# Substitutions in a nanobody modelled against ArsD

The surface covered by this nanobody (VHH) was a mostly helical patch of ArsD, the arsenical resistance operon trans-acting repressor from a Bacteroidota bacterium. The patch combined nonpolar side chains with basic and amide groups and was bordered by loop residues. All structures and binding outcomes here were computed, and none was measured experimentally.

Target sequence, possibly a single domain of the protein: MKLELFEPSLCCDSGVCGPEPDKVLIDLQNTIQLLKKAGVETKRYAINQAPLVFVQNVVVRDFIKANGPGKLPLAVLDNKIIKTGDYPTVDELKALIPELNE

Starting nanobody: QVQLQESGGGLVQAGGSLRLSCAASGSVSSIWGFDWDRQAPGKQRELVATILSRGETNYADSVKGRFTISRDNAKNTVYLQMNSLKPEDTAVYYCNAWLFLSGGDGETYWGQGTQVTVSS

In silico complex, binder last:
Amino acid sequence: MKLELFEPSLCCDSGVCGPEPDKVLIDLQNTIQLLKKAGVETKRYAINQAPLVFVQNVVVRDFIKANGPGKLPLAVLDNKIIKTGDYPTVDELKALIPELNE
Amino acid sequence: QVQLQESGGGLVQAGGSLRLSCAASGSVSSIWGFDWDRQAPGKQRELVATILSRGETNYADSVKGRFTISRDNAKNTVYLQMNSLKPEDTAVYYCNAWLFLSGGDGETYWGQGTQVTVSS
Repeated sequence: MKLELFEPSLCCDSGVCGPEPDKVLIDLQNTIQLLKKAGVETKRYAINQAPLVFVQNVVVRDFIKANGPGKLPLAVLDNKIIKTGDYPTVDELKALIPELNE
Repeated sequence: QVQLQESGGGLVQAGGSLRLSCAASGSVSSIWGFDWDRQAPGKQRELVATILSRGETNYADSVKGRFTISRDNAKNTVYLQMNSLKPEDTAVYYCNAWLFLSGGDGETYWGQGTQVTVSS
């Protein structure tokens, strides 16, 4: 079971992007730790850093070509889009991944 | 706005080669990437190769080692060199270009397609 996060361009060289990067980072890191403990592989891809990954995945490629990068991030679980426009919450992931409920 | 014109298709015997061209005009500096797709009769369109404006390339497993995507920036043209052609490569080949707009929306342009027929 693999969760892939396809993310917008996150940062310029100044290192500050978006309104509250520390809170989003903490929430995401906590989520990733829970997934790791449950044996779920997690990968993160930013469109400015790994653009080829966005075209190699047909589901992601079709989404981006239809909707543009403004609808990122995408959460993809086992090649199925489970959330668009925001990161999945722990509760949303628990509904989809029974191992998280231990 | 971007216009795309494909050329170079035709009938070729198995084991032969063809080079497809896709000439781009219009707002070509805005293009983020080019794809070659193909569609055989009764089948879904499939990705064949990608070249990003940064220069990175990607290929479908079915064509790796036989096809090469490249670009000539001076001519605003993308090429698909197809070697060791097989009957299963028979399809209409489409060039497409895609851009990301400042508002975050995506925009894609397609050529009319060029027929490639590989006979035994």

Residues are numbered sequentially along each chain, without an antibody numbering scheme. On the target, P51, L52, V55, I64 and P69 supplied nonpolar helical surface, with Q56, R61 and K65 alongside and I47 and N48 in a neighboring loop. A script chose the substitutions, all of which were in the binder. Each trial was built on and compared with the reference, the best design up to that point, which was initially the starting nanobody.

## Trial 1: L52→D

Binder L52, in CDR2, rested against target P51 and L52. Replacing it with aspartate was predicted to be severely damaging. The variant could not be placed reliably on the target. A charged carboxylate is costly to strip of water, and these nonpolar neighbors probably offered nothing in return.

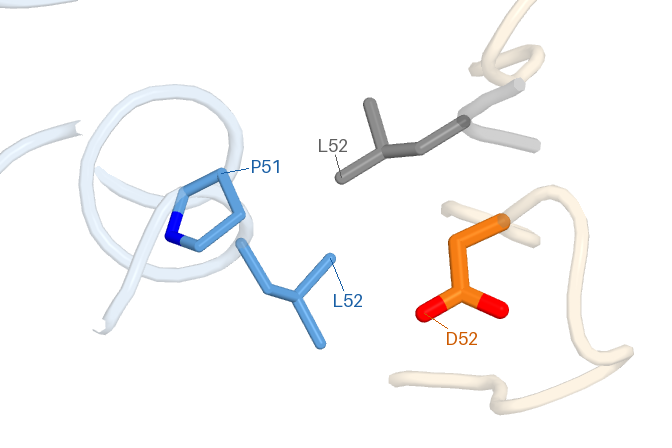
L52→D beside target P51 and L52, with the old side chain gray, the new one orange and target residues blue, as in all close-ups. Each close-up shows one of several predicted models, with close polar atoms joined by dashes; only those that persist from model to model count as bonds in the text.

## Trial 2: E56→V

The CDR2 glutamate at position 56 lay against target L52. Valine here was predicted to diminish binding, and the complex no longer had a well-defined arrangement. Although valine is more hydrophobic, its short, branched side chain may have lacked the reach of glutamate or suited the loop less well.

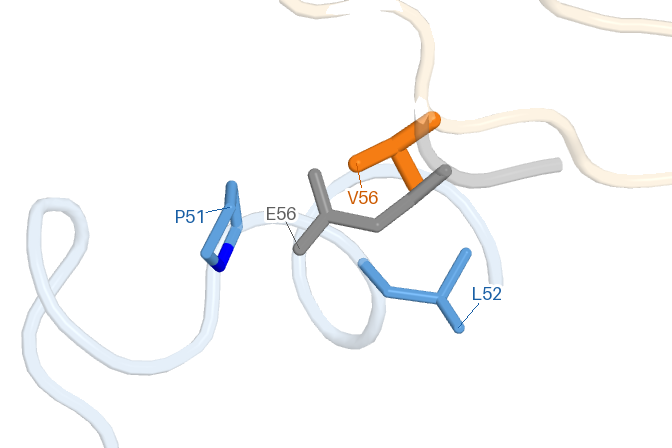
E56→V with target P51 and L52.

## Trial 3: D35→N

In CDR1, D35 formed salt bridges with target R61 and K65. A large loss of binding was predicted for asparagine, with no dependable binding geometry. Because the substitution kept roughly the same size and shape, the likely cause was removal of the negative charge facing these basic residues.

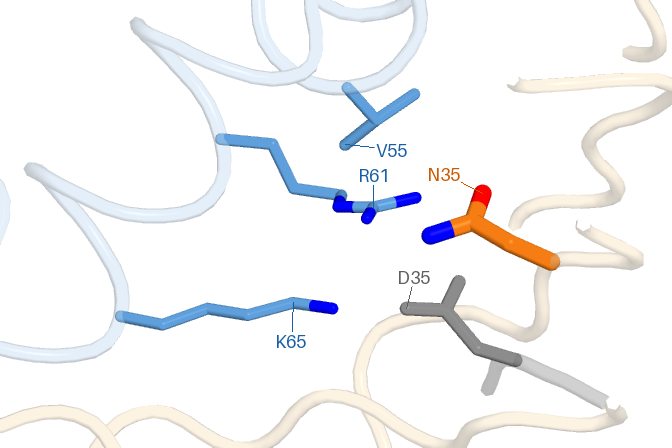
D35→N with target V55, R61 and K65.

## Trial 4: D105→Q + T108→E

Both positions belonged to CDR3, where D105 grazed target N67, G68 and P69, and T108 lightly contacted target K65. The pair was predicted to be tolerated, leaving binding about the same, and was not carried forward.

Q105 still brushed target N67 and G68, while E108 lay against target K65 and formed a salt bridge with it. That ion pair may have added little because the lysine already had an acidic partner in binder D35, although opposing effects of the two substitutions could not be excluded.

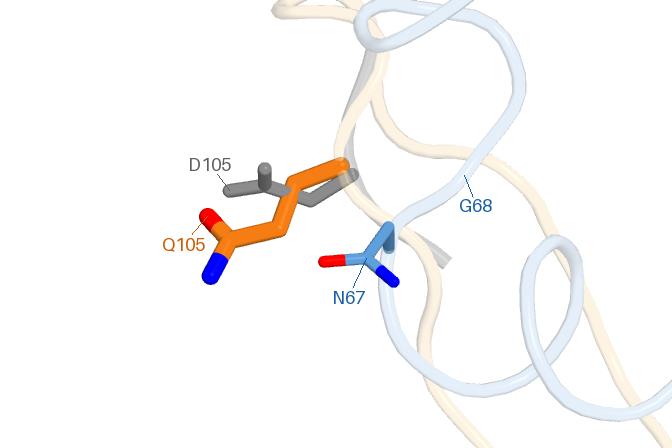
D105→Q with target N67 and G68.

## Trial 5: R54→I

R54 in CDR2 hydrogen-bonded to the backbone of target N48 and leaned on target P51. Isoleucine was predicted to be damaging. The position of the nanobody became uncertain. Isoleucine could in principle cover a proline ring, but its side chain cannot donate a hydrogen bond, which suggested that the polar tip or length of arginine mattered.

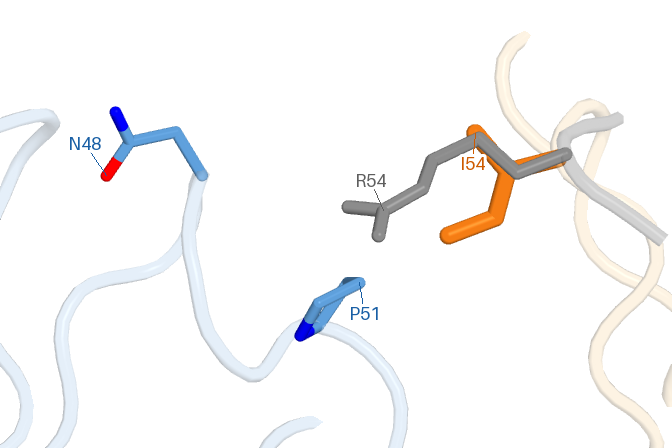
R54→I with target N48 and P51.

## Trial 6: L52→Y

Tyrosine replaced the CDR2 leucine that sat against target P51 and L52. This was predicted to diminish binding sharply, and no credible docked arrangement emerged. The larger, rigid ring may not have fitted. Taken with the aspartate result, this pointed to a preference for a nonpolar side chain of about leucine's size.

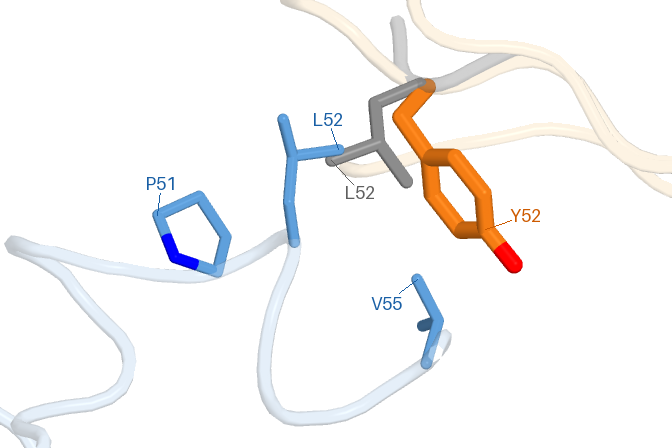
L52→Y with target P51, L52 and V55.

## Trial 7: L52→Y + W98→D

The same tyrosine substitution, beside target P51 and L52, was combined with replacement of W98 in CDR3, which covered target V55 and K65. The combination was predicted to be highly damaging. The binding mode was left unresolved. Aspartate could pair with lysine but would give up the broad nonpolar face of tryptophan. Since L52→Y alone had already produced a large predicted loss, the effect of W98→D remained unknown.

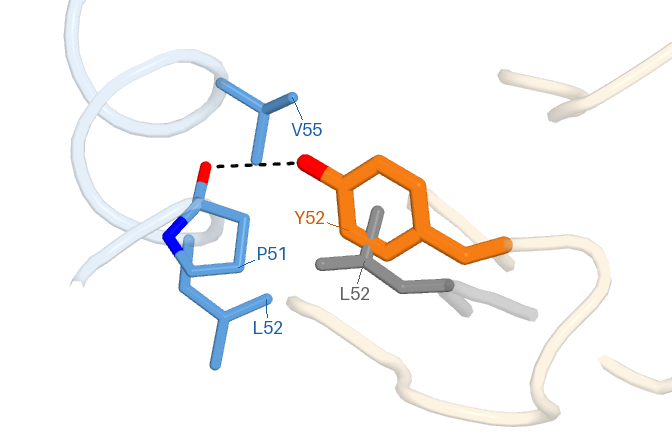
L52→Y, from the double variant, with target P51, L52 and V55.

## Trial 8: V28→T

V28 lay in CDR1 and had no persistent contact with ArsD. Threonine was predicted to boost binding, and this variant became the reference.

T28 also stayed clear of the target, but binder W32 gained contact with target V55, and binder W98 with target I64. Exchanging a methyl group for a hydroxyl may have subtly altered the loop and the seating of these tryptophans. Any such effect was indirect.

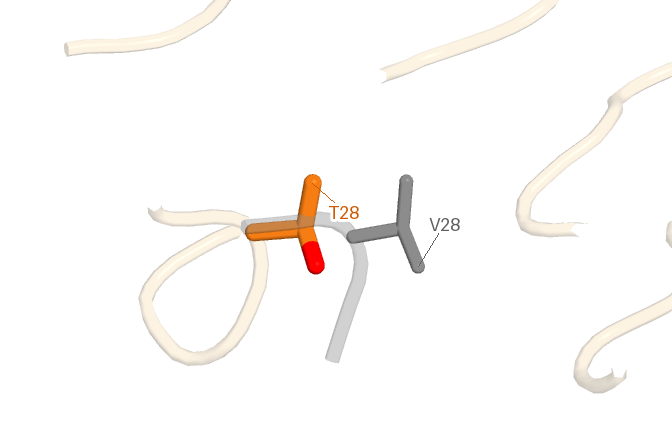
V28→T, with no target residue near enough to be drawn.

## Trial 9: D35→K + R54→V

These substitutions removed the CDR1 aspartate that paired with the target's basic residues and the CDR2 arginine that met target N48 and P51. A steep fall in binding was predicted, and the variant found no reliable orientation. Lysine would bring positive charge toward target R61 and K65, while valine could not hydrogen-bond to the target N48 backbone as arginine had. Either or both could have been responsible.

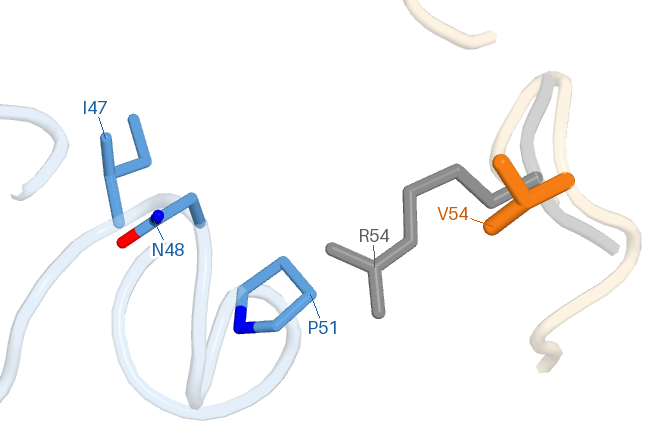
R54→V with target I47, N48 and P51, the variant being superposed on the earlier design's pose.

## Trial 10: N58→Y

N58 in CDR2 formed a hydrogen bond with target Q56. Its replacement by tyrosine was predicted to be advantageous, and the new reference therefore carried V28→T + N58→Y.

Y58 lay against target Q56 in place of the hydrogen bond, and elsewhere binder D35 lost its salt bridge to target R61 while keeping the one to K65. The broad aromatic surface probably covered this part of the helix well enough to outweigh those polar losses.

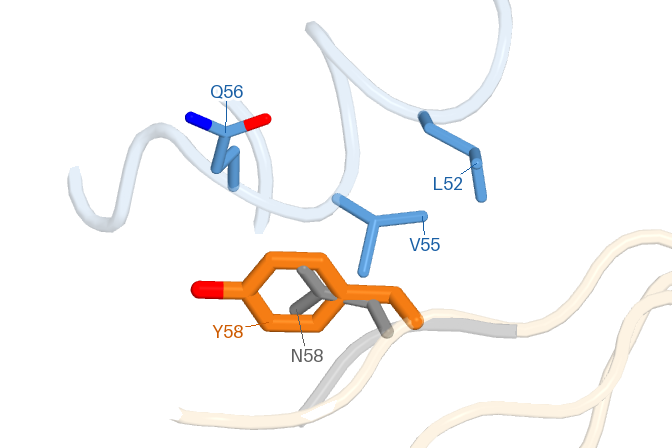
N58→Y with target L52, V55 and Q56.

## Trial 11: G104→D

G104 in CDR3 made a backbone-to-backbone hydrogen bond with target G70. Aspartate was predicted to diminish binding greatly.

D104 only skimmed target G70, and the hydrogen bond was gone. Binder W32 also lost contact with target V55, as did binder F100 with target I64. Glycine probably permitted a close approach or a backbone conformation that a side chain disrupted, with effects spreading across the interface.

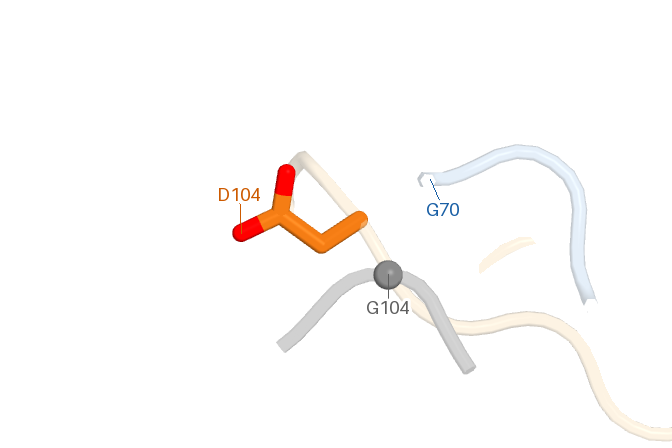
G104→D with target G70.

## Trial 12: D35→S

In the reference, D35 of CDR1 was paired with target K65. Serine at this position was predicted to be strongly damaging and left the complex without a trustworthy model. Like asparagine, serine is polar but neutral, so the result supported a need for negative charge here even without the salt bridge to target R61.

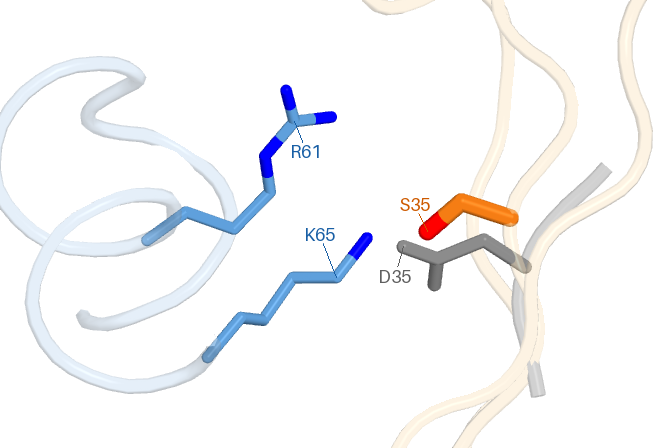
D35→S with target R61 and K65.

## Trial 13: R54→T + G106→R

R54 of CDR2 engaged the target N48 backbone and P51, while G106 of CDR3 passed lightly along target K65, A66, N67 and G68. Together the substitutions were predicted to diminish binding substantially. No convincing placement was obtained. Threonine was probably too short to stand in for R54, and arginine at 106 would add bulk and positive charge near target K65. Their contributions could not be separated.

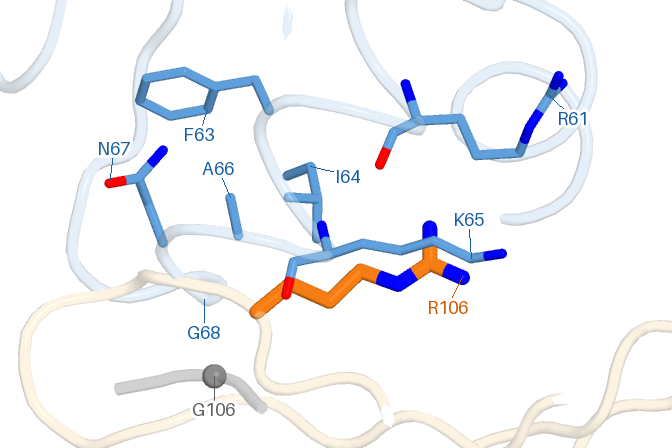
G106→R with target R61, F63, I64, K65, A66, N67 and G68, the variant being overlaid on the earlier design's pose.

## Trial 14: T50→A

T50 in CDR2 fitted against target V55. Shortening it to alanine was predicted to be very damaging. A50 retained only marginal contact with the valine. The branched threonine side chain probably filled a space that alanine left open, and its hydroxyl may also have supported the binder's local structure.

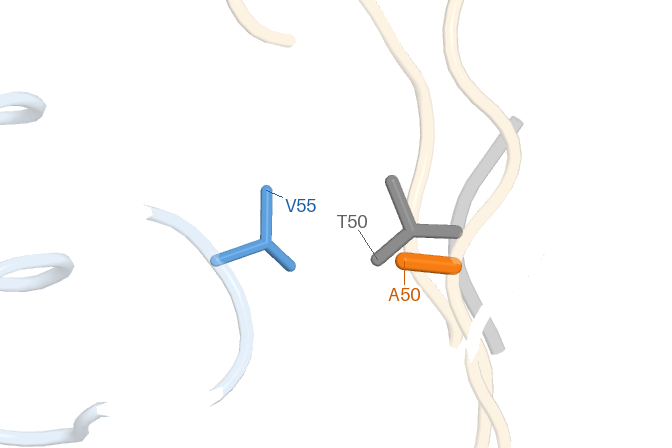
T50→A with target V55.

## Trial 15: F100→L

The ring of F100, in CDR3, contacted target I47, I64 and P69. For leucine, the prediction was a major loss of binding, with no clearly defined complex. Hydrophobicity alone thus seemed insufficient. The larger, flat phenyl ring probably spanned these residues from separate stretches of the target chain in a way that leucine could not.

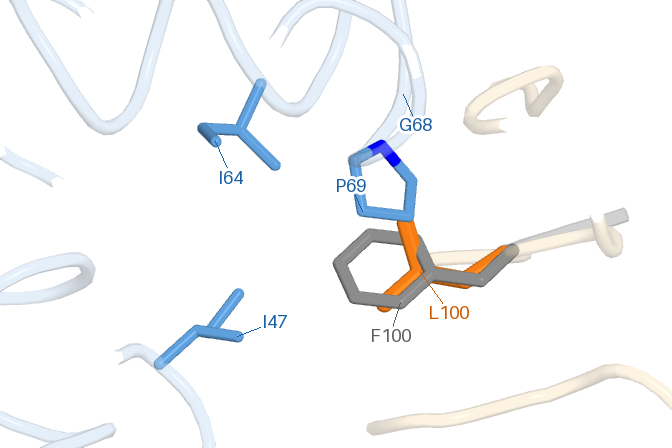
F100→L with target I47, I64, G68 and P69, the variant being laid over the earlier design's pose.

## Trial 16: E107→N

E107 in CDR3 made only glancing contact with target K65. Asparagine was predicted to diminish binding. N107 had no lasting contact with the target, although binder Y58 gained one with target V55. The glutamate may have contributed longer-range attraction to the basic patch, but the contacts alone did not explain the loss.

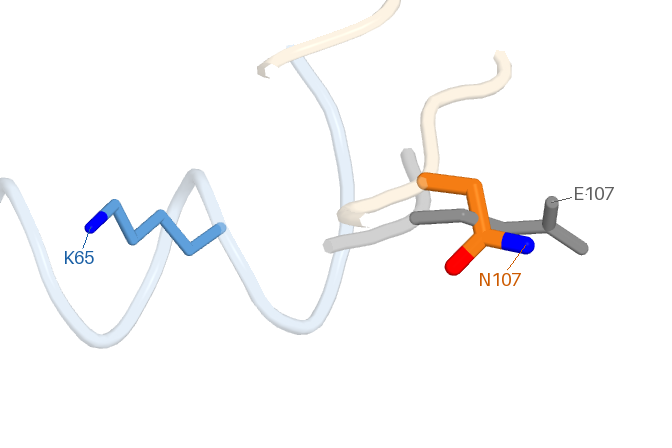
E107→N with target K65.

## Trial 17: T108→Q

In the reference, T108 of CDR3 hydrogen-bonded to the backbone of target K65. Glutamine was predicted to be tolerated, with essentially unchanged binding, and was not retained.

Q108 rested on target K65 without that hydrogen bond. Binder Y58 gained contact with target V55 and binder F100 with target G68, while binder W32 lost its contact with V55. These exchanges may have balanced out. As in trial 4, the position appeared to accept a longer polar side chain.

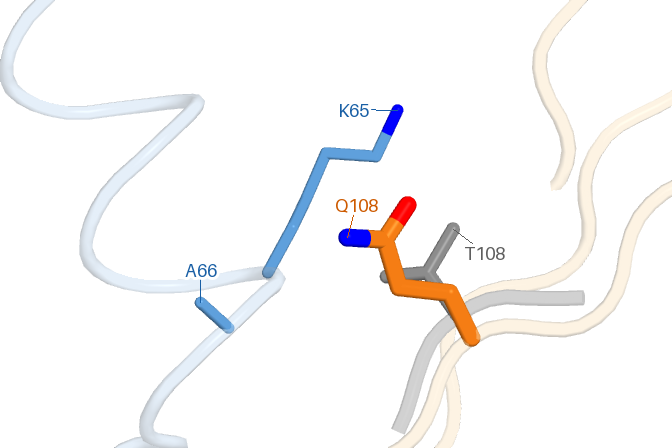
T108→Q with target K65 and A66.

## Trial 18: G33→A + F34→M

Neither G33 nor F34, both in CDR1, touched the target consistently. The double substitution was predicted to be advantageous and joined V28→T + N58→Y in the reference.

A33 and M34 likewise made no sustained contact. Binder Y58 gained contact with target V55, but it had also done so in trials 16 and 17 without a predicted benefit. Alanine may have stiffened the backbone, or methionine adjusted the internal packing between binder W32 and D35. Neither substitution could be credited individually.

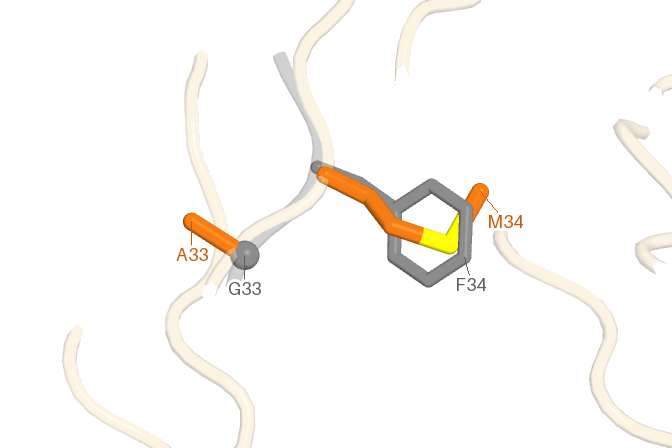
G33→A + F34→M, with no target residue close enough to be drawn.

## Trial 19: G104→W + G106→N

Of these CDR3 glycines, G104 hydrogen-bonded through its backbone to that of target G70, and G106 skirted target K65 through G68. Replacing both was predicted to be severely damaging. The variant's location on ArsD could not be established. Added bulk may have kept the loop from lying close to the target backbone, consistent with G104→D, although neither of these substitutions was examined alone.

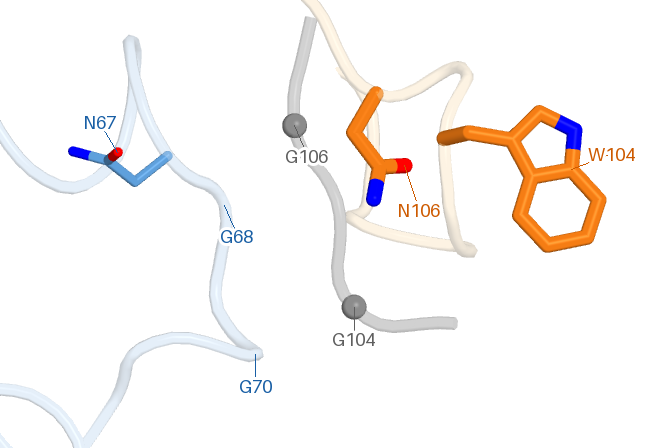
G104→W + G106→N with target N67, G68 and G70, the variant being superposed on the earlier design's pose.

## The resulting design

The best design overall was that of trial 18, carrying V28→T + G33→A + F34→M + N58→Y. It was predicted to bind far better than the starting nanobody, although confidence in its modelled interface was moderate. Of the substituted residues, only Y58 contacted ArsD consistently.

Final nanobody: QVQLQESGGGLVQAGGSLRLSCAASGSTSSIWAMDWDRQAPGKQRELVATILSRGETYYADSVKGRFTISRDNAKNTVYLQMNSLKPEDTAVYYCNAWLFLSGGDGETYWGQGTQVTVSS

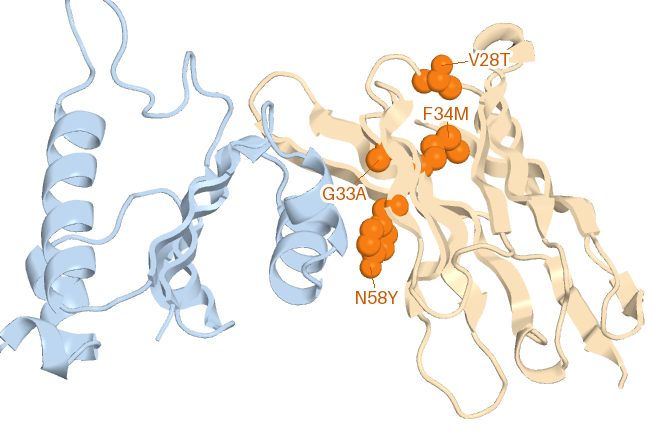
The whole final complex, with the target pale blue, the binder pale orange and side chains that differ from the start shown as orange spheres.

## What the predictions favored on this surface

The predictions favored close shape matching over the target's nonpolar residues: binder leucine at 52 against target P51 and L52, threonine at 50 against target V55, and phenylalanine at 100 across target I47, I64 and P69. Tyrosine was preferred to asparagine at 58, beside target V55 and Q56. Binder W32 covered target I47, P51 and V55, and binder W98 covered target V55, R61, I64 and K65, though neither tryptophan was varied alone.

The favored polar features were an acidic residue at binder position 35 facing target K65, arginine at 54 reaching the target N48 backbone, and glycine at 104 meeting the target G70 backbone. Glutamate was also preferred to the alternatives tried at 56 and 107. Position 108 was more permissive, and CDR1 residues outside the contact surface offered indirect predicted gains.

The changes to avoid, according to these predictions, were neutralizing binder D35, placing aspartate or tyrosine at 52, shrinking the side chains at 50, 54 or 100, and adding a side chain at 104.